Substitutions in a minibinder against a tetratricopeptide repeat-containing protein

The target is a tetratricopeptide repeat-containing protein from Cyanophyceae.

Target sequence: DAEPLYIQALEMTKRLLGDEHPSVATSLNNLAALYDSQGRYSEAEPLYIQALTMRKHFLGDEHPSVATSLNNLAELYRSQGRYSDAEPLYIQSLDMIKRLLGDKHPAVATCLNNLALLYDSQGRYSEAEPLYIQALTM

Starting binder sequence: SEERRRELLEAFRKARRAFRQGKPEAAFIIALIVALAGAPDLARRLSDVITKFFEAYSRGEDTSYYTEKLEELFDELEELLEQ

The two are predicted to dock like this:
């Protein structure tokens, strides 16, 4: 039951007009994820966008949490069949994680799997397979 | 639900006040409030303007156009929550 979590987020919101902005970004993301899991994509999208915007504002354009937000938005677009909207976000997230954490970091494997899933979702198996294999052999 | 709407209105007014007092990040709290109020069209429009505001803000550009647009959307939200 997600309602108690969102009542808690409202109470946090009342307290957070000060310095708890990371918790607000988390609340936006969590509410977006709930709507996403319910197929309520139009309600999820603005929340994921605002979590991304907020993280860029507070953490800068180059940060692992920003990469996470890019990935979440990309996943929302992929689940709707909006592959052309999703692909650049997955690529941005992958490139950012490589720059921040290094090419061999385990998080790169996660990013590769996500990009592979995008191609897989489109039936582009010849493009997906090498990405899945690369992620597995890391 | 009436109690929830009253709580959202109270939180909105507090966040709006913070926004006007030079804490533009309060707009992200307002984005959460509009989503909890169940107004997806308003949430989408608010999200678009907030994003443009912070893009201009990060570039050191004048944000007064976007502030005006946000205040219009804030009026819409207040009216909704007062119903």
């Amino acid at each position: 039951d997600a309602e108690p979590l969102y009542i808690q987020a409202l109470e946090m919101t009342k307290r957070l007009l000060g310095d708890e902005h990371p918790s607000v970004a988390t609340s936006l993301n969590n509410l977006a994820a709930l709507y996403d899991s319910q197929g309520r994509y139009s309600e999820a999208e603005p929340l994921y966008i605002q979590a991304l915007t907020m993280r860029k504002h507070f953490l800068g354009d180059e940060h692992p949490s920003v990469a996470t937000s890019l990935n979440n938005l990309a996943e929302l677009y992929r689940s709707q069949g909006r592959y052309s909207d999703a692909e650049p976000l997955y690529i941005q997230s992958l490139d950012m994680i490589k720059r921040l954490l290094g090419d061999k970091h385990p998080a790169v494997a996660t990013c590769l799997n996500n990009l592979a899933l995008l191609y897989d979702s489109q039936g582009r198996y010849s493009e997906a397979e090498p990405l899945y294999i690369q992620a597995l052999t890391m | 639900s009436e109690e929830r709407r009253r709580e959202l209105l109270e939180a909105f007014r507090k966040a709006r006040r913070a926004f006007r007092q030079g804490k533009p990040e309060a707009a992200f709290i307002i984005a959460l409030i509009v989503a909890l109020a169940g107004a997806p069209d308003l949430a989408r429009r608010l999200s678009d303007v907030i994003t443009k505001f912070f893009e201009a803000y990060s570039r050191g550009e004048d944000t007064s156009y976007y502030t005006e647009k946000l205040e219009e959307l804030f009026d819409e939200l207040e009216e909704l929550l007062e119903q």

All structures and binding outcomes here are computed predictions, and none has been measured experimentally.

The first mutant carries Leu8Glu, in helix 1 of the binder, where the leucine has no consistent contact with the target. The substitution is predicted to weaken binding greatly against the starting design, which remains the baseline. The mutant cannot be placed reliably on the target. A charge may be costly at a site that prefers a nonpolar side chain.

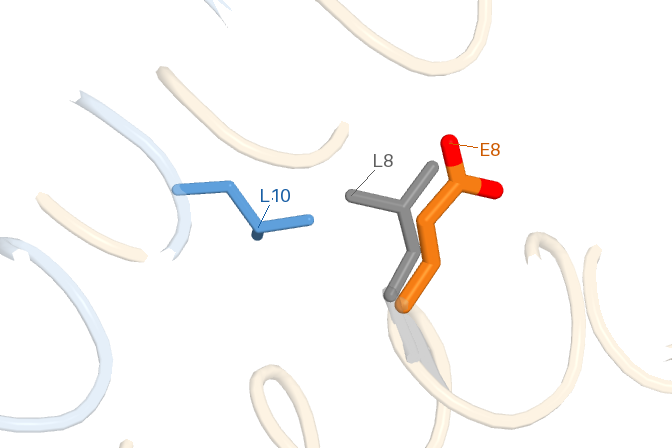
Leu8Glu overlaid on the baseline pose, with the old side chain in gray, the new one in orange and target Leu10 in blue. Throughout, dashed lines are the polar contacts of just the one model drawn; some don't hold up in repeat predictions, and the text doesn't count them.

Lys14Arg changes another helix 1 residue without a regular partner on the target. The model returns essentially unaltered binding, and the baseline stays. The arginine grazes the target's own Lys14, while binder Ile29 loses contact with target Leu16. Exchanging one long, positive side chain for another probably changes little by itself.

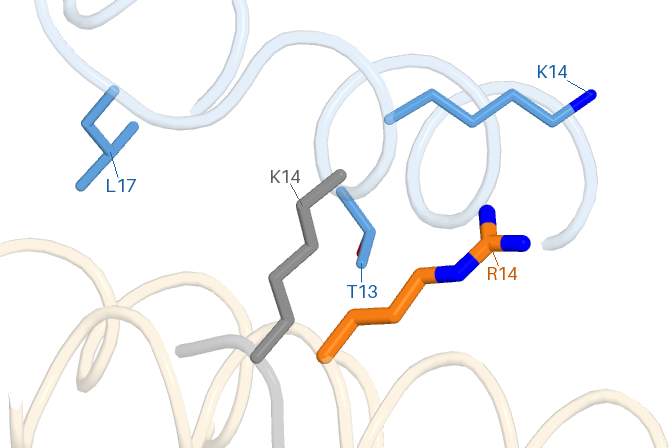
Binder Lys14Arg with target Thr13, Lys14 and Leu17.

Phe28Leu and Pro40His come together. Binder Phe28, in helix 2, lies against target Gln50, Thr53 and Met54, and binder Pro40, in helix 3, meets target Glu43. The pair is expected to leave the binder far less able to bind, and is dropped. No dependable complex emerges. A lost aromatic surface or a disturbed helix 3 could be responsible, and this mutant cannot separate the two.

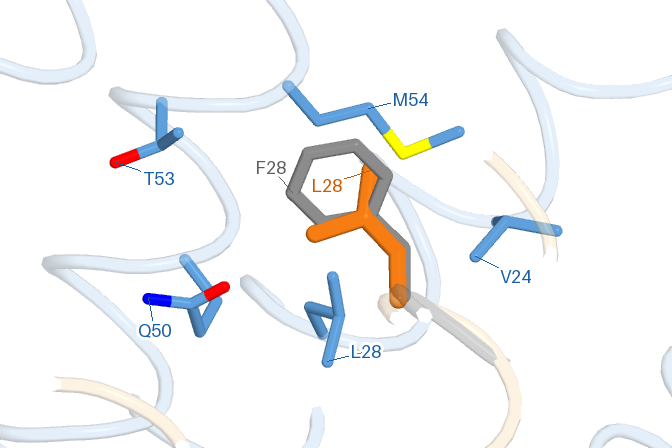
Phe28Leu overlaid on the baseline pose, with target Val24, Leu28, Gln50, Thr53 and Met54.

Ala43Ser adds a hydroxyl to a helix 3 residue that only brushes target Pro46. For this mutant, the modelled association is on par with the baseline, which is unchanged. Serine makes the same faint contact, and its hydroxyl apparently finds no partner on the target.

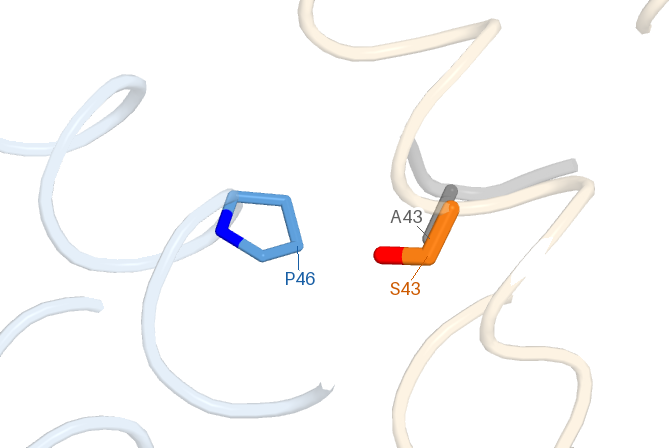
Ala43Ser beside target Pro46.

The next mutant combines Lys14Arg and Ala43Ser. In the baseline, the lysine has no consistent target contact and the alanine just reaches target Pro46. The binder ends up with better predicted binding, and both substitutions enter the baseline. Binder Arg14 lightly touches target Lys14 and Leu16, and binder Ser43 skims target Pro46. Neither substitution helps alone, so small effects may be adding up, but these marginal contacts do not explain the gain.

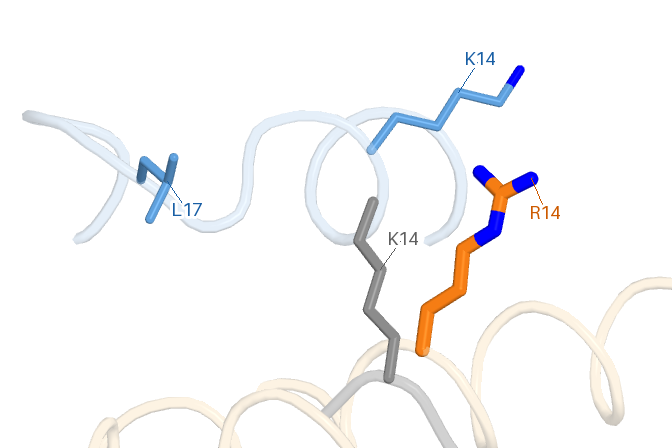
Binder Lys14Arg with target Lys14 and Leu17.

Leu8Asn replaces a leucine that, in this baseline, rests against target Tyr6. The prediction renders the binder much less potent at binding, and the leucine stays. There is no trustworthy pose from which to read new contacts. Asparagine is neutral yet fares as poorly as glutamate, suggesting that the loss of hydrophobic character matters more than charge.

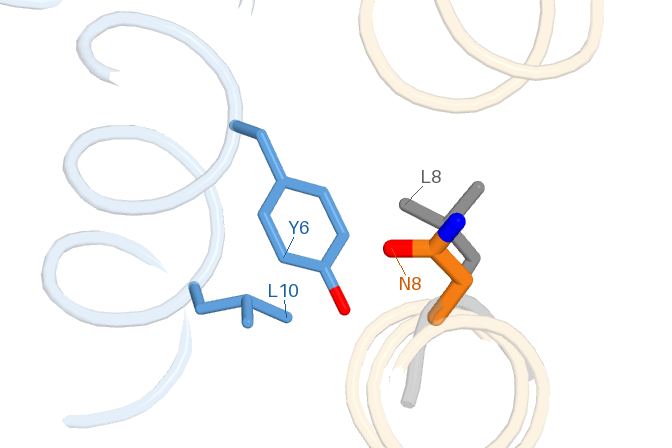
Leu8Asn overlaid on the baseline pose, with target Tyr6 and Leu10.

Ser43Ala is paired with Leu80Phe. The serine is in faint contact with target Pro46, and the leucine, in helix 4, has no regular target partner. Together they leave computed binding about as it is, so the baseline keeps Ser43 and Leu80. The alanine still brushes target Pro46, the phenylalanine finds no lasting contact, and binder Glu25 gains one with target His57. The serine hydroxyl seems dispensable, although the second substitution could mask its loss.

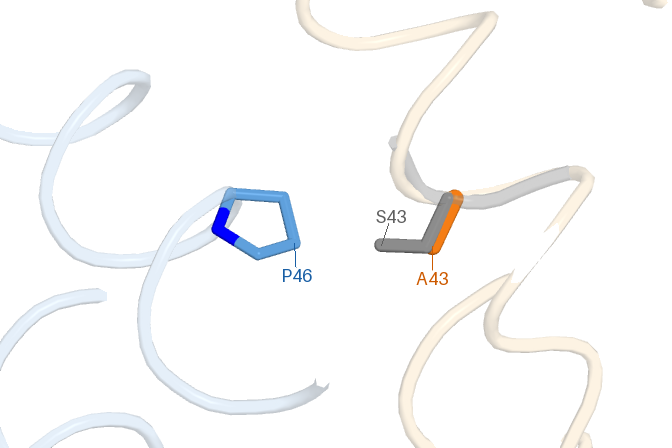
Ser43Ala beside target Pro46.

Phe28Ile removes the helix 2 ring that lies across target Gln50, Thr53 and Met54. The model reports severely impaired binding, and the substitution is discarded. Isoleucine keeps target Thr53 and Met54 but misses Gln50. Binder Leu32 also loses target Ser27, and binder Thr51 loses its hydrogen bond to target Thr53. New packing of binder Arg14 with target Lys14, and binder Glu25 with target Met54, does not compensate. A shorter, branched side chain probably cannot fill the space of a flat ring.

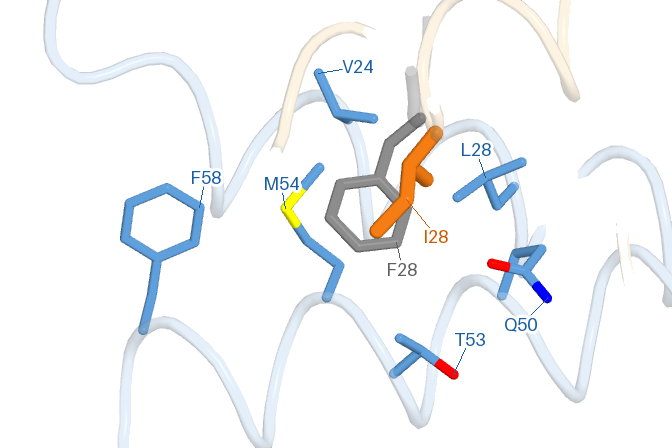
Phe28Ile with target Val24, Leu28, Gln50, Thr53, Met54 and Phe58.

Ile50Thr alters a helix 3 residue that leans on target Gln50. This mutant is predicted to be better able to bind, and it becomes the baseline. Threonine preserves the packing and adds a hydrogen bond to that glutamine. Elsewhere, binder Arg4 gains a salt bridge with target Glu3, and binder Ala31 meets target Gln50. Binder Glu7, Phe28 and Leu36 lose contact with target Tyr6, Gln50 and Leu31, respectively. The likely benefit is a hydroxyl that satisfies the glutamine's polar amide, on a side chain still branched like isoleucine.

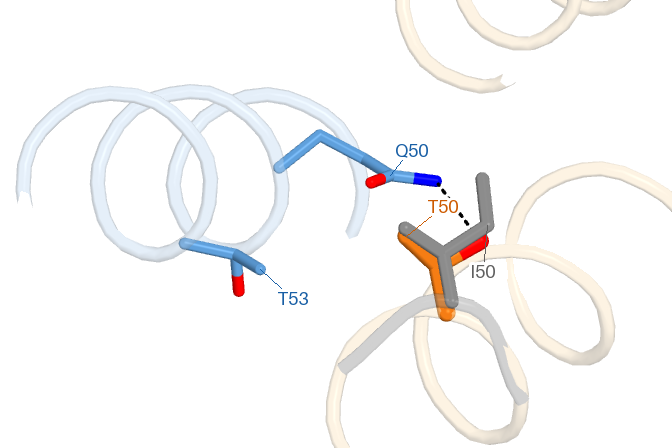
Binder Ile50Thr with target Gln50 and Thr53.

Phe54Met lies a turn further along helix 3, where the ring contacts target Thr53 and His57. The computed association is strongly disfavored relative to the baseline, so the phenylalanine is retained. Methionine reaches the same target residues. Binder Glu7, Lys23 and Phe28 gain contacts with target Tyr6, Leu17 and Leu28, respectively, while binder Ile29 loses target Thr13. The contacts alone do not account for so large a drop, but a rigid aromatic face may fit against histidine better than a flexible chain does.

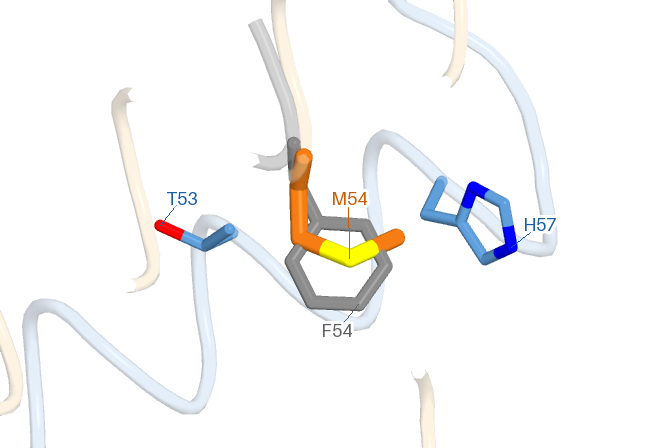
Phe54Met with target Thr53 and His57.

Thr50Tyr replaces the threonine that both touches and hydrogen bonds to target Gln50. The binder ends up binding worse in the prediction, and the threonine stays. Tyrosine lies against the glutamine without the hydrogen bond. Binder Thr51 also loses its bond to target Thr53, and binder Ile29 parts from target Val24. The large ring presumably holds its hydroxyl too far out to serve the same role.

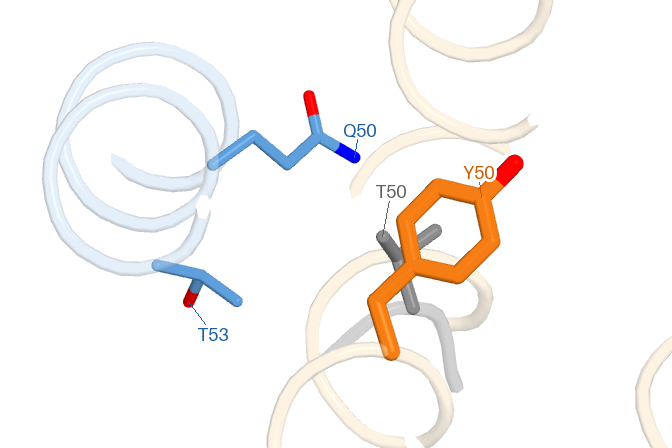
Binder Thr50Tyr with target Gln50 and Thr53.

Phe28Met changes the ring that now sits against target Thr53 and Met54. It is expected to make the binder far less potent at binding than the baseline, and is not kept. The model finds no convincing bound arrangement. Methionine is sizeable and nonpolar, so hydrophobicity alone appears insufficient here.

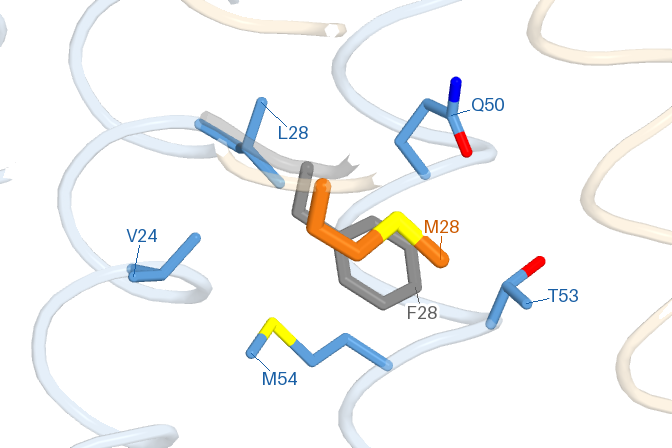
Phe28Met with target Val24, Leu28, Gln50, Thr53 and Met54.

Leu8Met exchanges the helix 1 leucine next to target Tyr6. It leaves predicted binding roughly unchanged, and the baseline stands. Methionine maintains the tyrosine contact, although binder Arg4 loses its salt bridge to target Glu3 and binder Ile29 loses target Val24. Set beside glutamate and asparagine, this suggests that position 8 needs a hydrophobic side chain but allows some freedom of shape.

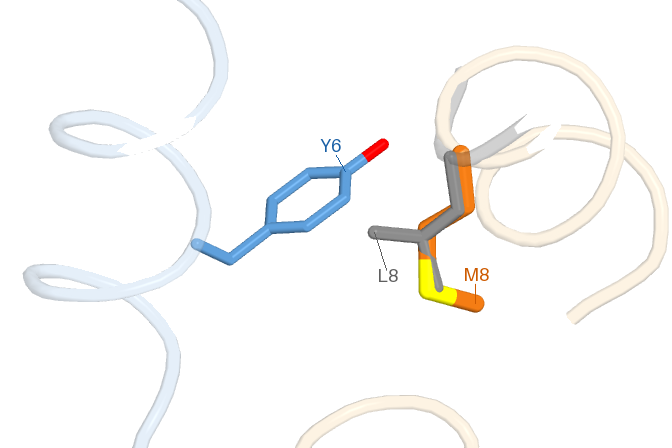
Leu8Met beside target Tyr6.

Lys23Val falls in the loop between binder helices 1 and 2, where the lysine only grazes target Leu16 and Leu17. The model gives heavily impaired binding, and the lysine remains. No reliable pose is found, and such faint original contacts do not explain the loss. Valine, which branches close to the backbone, may disfavor the loop shape that positions helix 2.

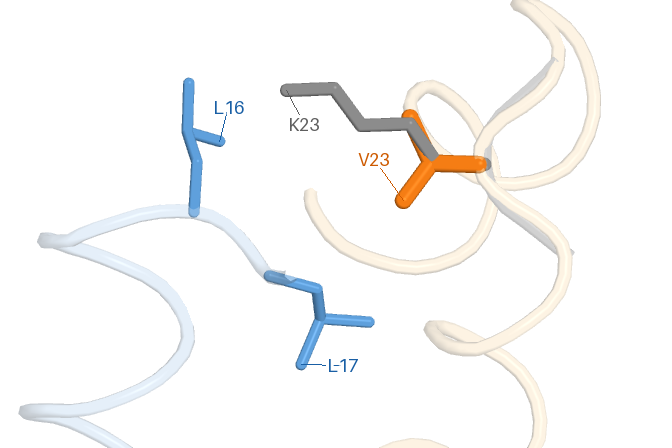
Lys23Val overlaid on the baseline pose, with target Leu16 and Leu17.

Leu46Tyr enlarges a helix 3 residue in marginal contact with target Gln50. The mutant is computed to be about as able to bind as the baseline, and is not carried forward. Tyrosine likewise only brushes the glutamine. Binder Glu7 gains target Tyr6, binder Arg4 loses its salt bridge with target Glu3, and binder Ile29 and Thr50 lose packing against target Val24 and Gln50, respectively. Position 46 seems peripheral enough to accept a ring without profiting from it.

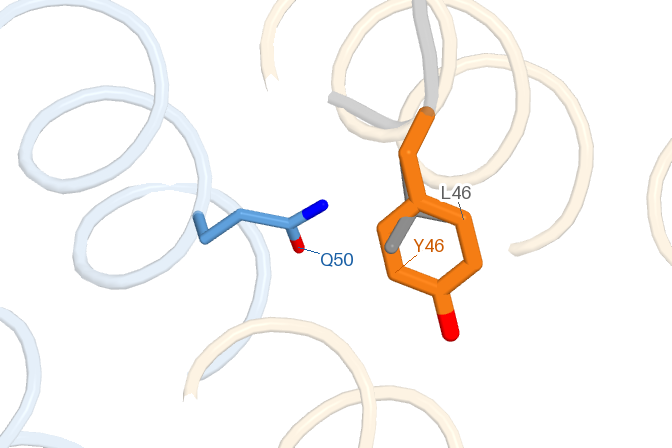
Leu46Tyr beside target Gln50.

Phe28Ala trims the side chain facing target Thr53 and Met54 to a methyl group. The predicted association is heavily disfavored, and the baseline is kept. The binder has no well-defined position on the target. As with the other replacements here, the likely cause is loss of the broad ring, with very little left to fill its space.

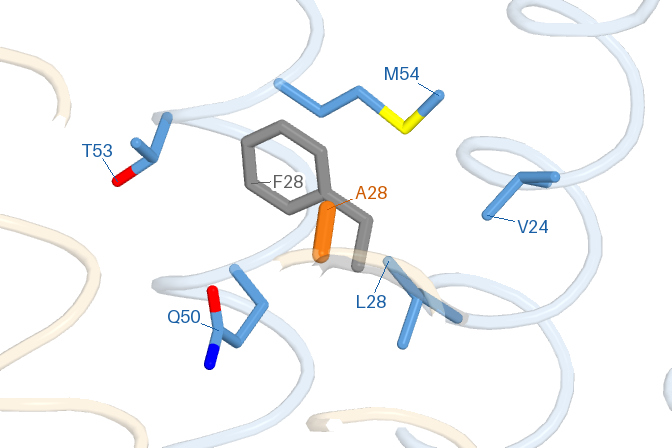
Phe28Ala overlaid on the baseline pose, with target Val24, Leu28, Gln50, Thr53 and Met54.

Arg16Gln removes a positive charge from helix 1, at a residue with no consistent target contact. The binder ends up binding better in the model, and the substitution joins the baseline. Glutamine has no regular target partner either, but binder Glu7 gains a salt bridge with target Lys14. The effect is probably indirect, perhaps because easing charge repulsion in this arginine-rich helix lets it settle differently on the target.

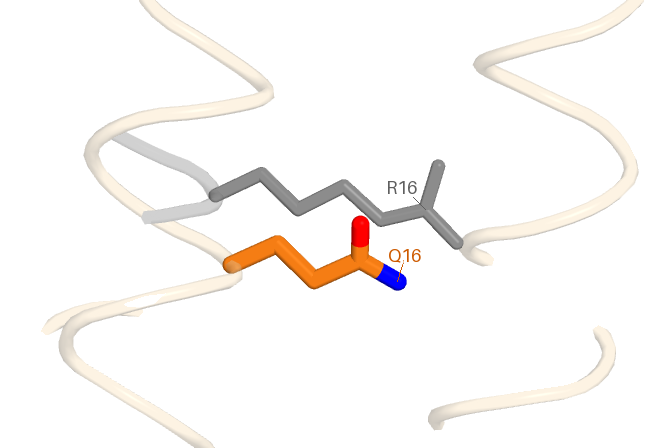
Arg16Gln in the binder, with no target residue near enough to be drawn.

The best design overall carries Lys14Arg, Arg16Gln, Ala43Ser and Ile50Thr. It is predicted to bind far better than the starting design, and its interface is modelled with confidence.

Final binder sequence: SEERRRELLEAFRRAQRAFRQGKPEAAFIIALIVALAGAPDLSRRLSDVTTKFFEAYSRGEDTSYYTEKLEELFDELEELLEQ

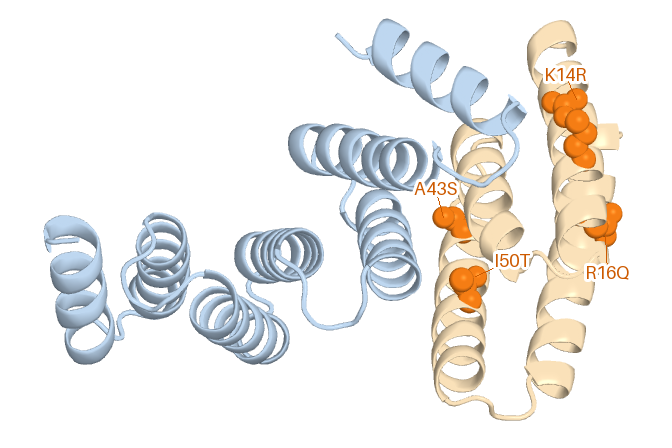
The whole final complex, with the target in pale blue, the binder in pale orange and the side chains that differ from the start as orange spheres.

The predictions favor a binder with a hydrophobic helix 2 at the center of the interface. Binder Ile29, Leu32, Ile33 and Leu36 cover a surface that includes target Tyr6, Ala9, Leu10, Met12, Thr13, Val24 and Leu28, and binder Ala35 meets target Leu47, though none of these positions is tested by substitution. The clearest preferences are for phenylalanine at binder position 28, against target Thr53 and Met54, and at binder position 54, against target Thr53 and His57. Binder position 8, near target Tyr6 and Leu10, favors a nonpolar residue such as leucine or methionine.

Around this core, the predictions favor well-placed polar groups: threonines at binder positions 50 and 51 hydrogen bond to target Gln50 and Thr53, and glutamine at binder position 16 comes with a salt bridge from binder Glu7 to target Lys14. Binder Arg14 and Ser43 help when introduced together, while tyrosine at binder position 46 offers no evident gain. The predictions argue against glutamate or asparagine at binder position 8, valine at loop position 23, a bulky tyrosine at position 50, and trading either Phe28 or Phe54 for a non-aromatic side chain.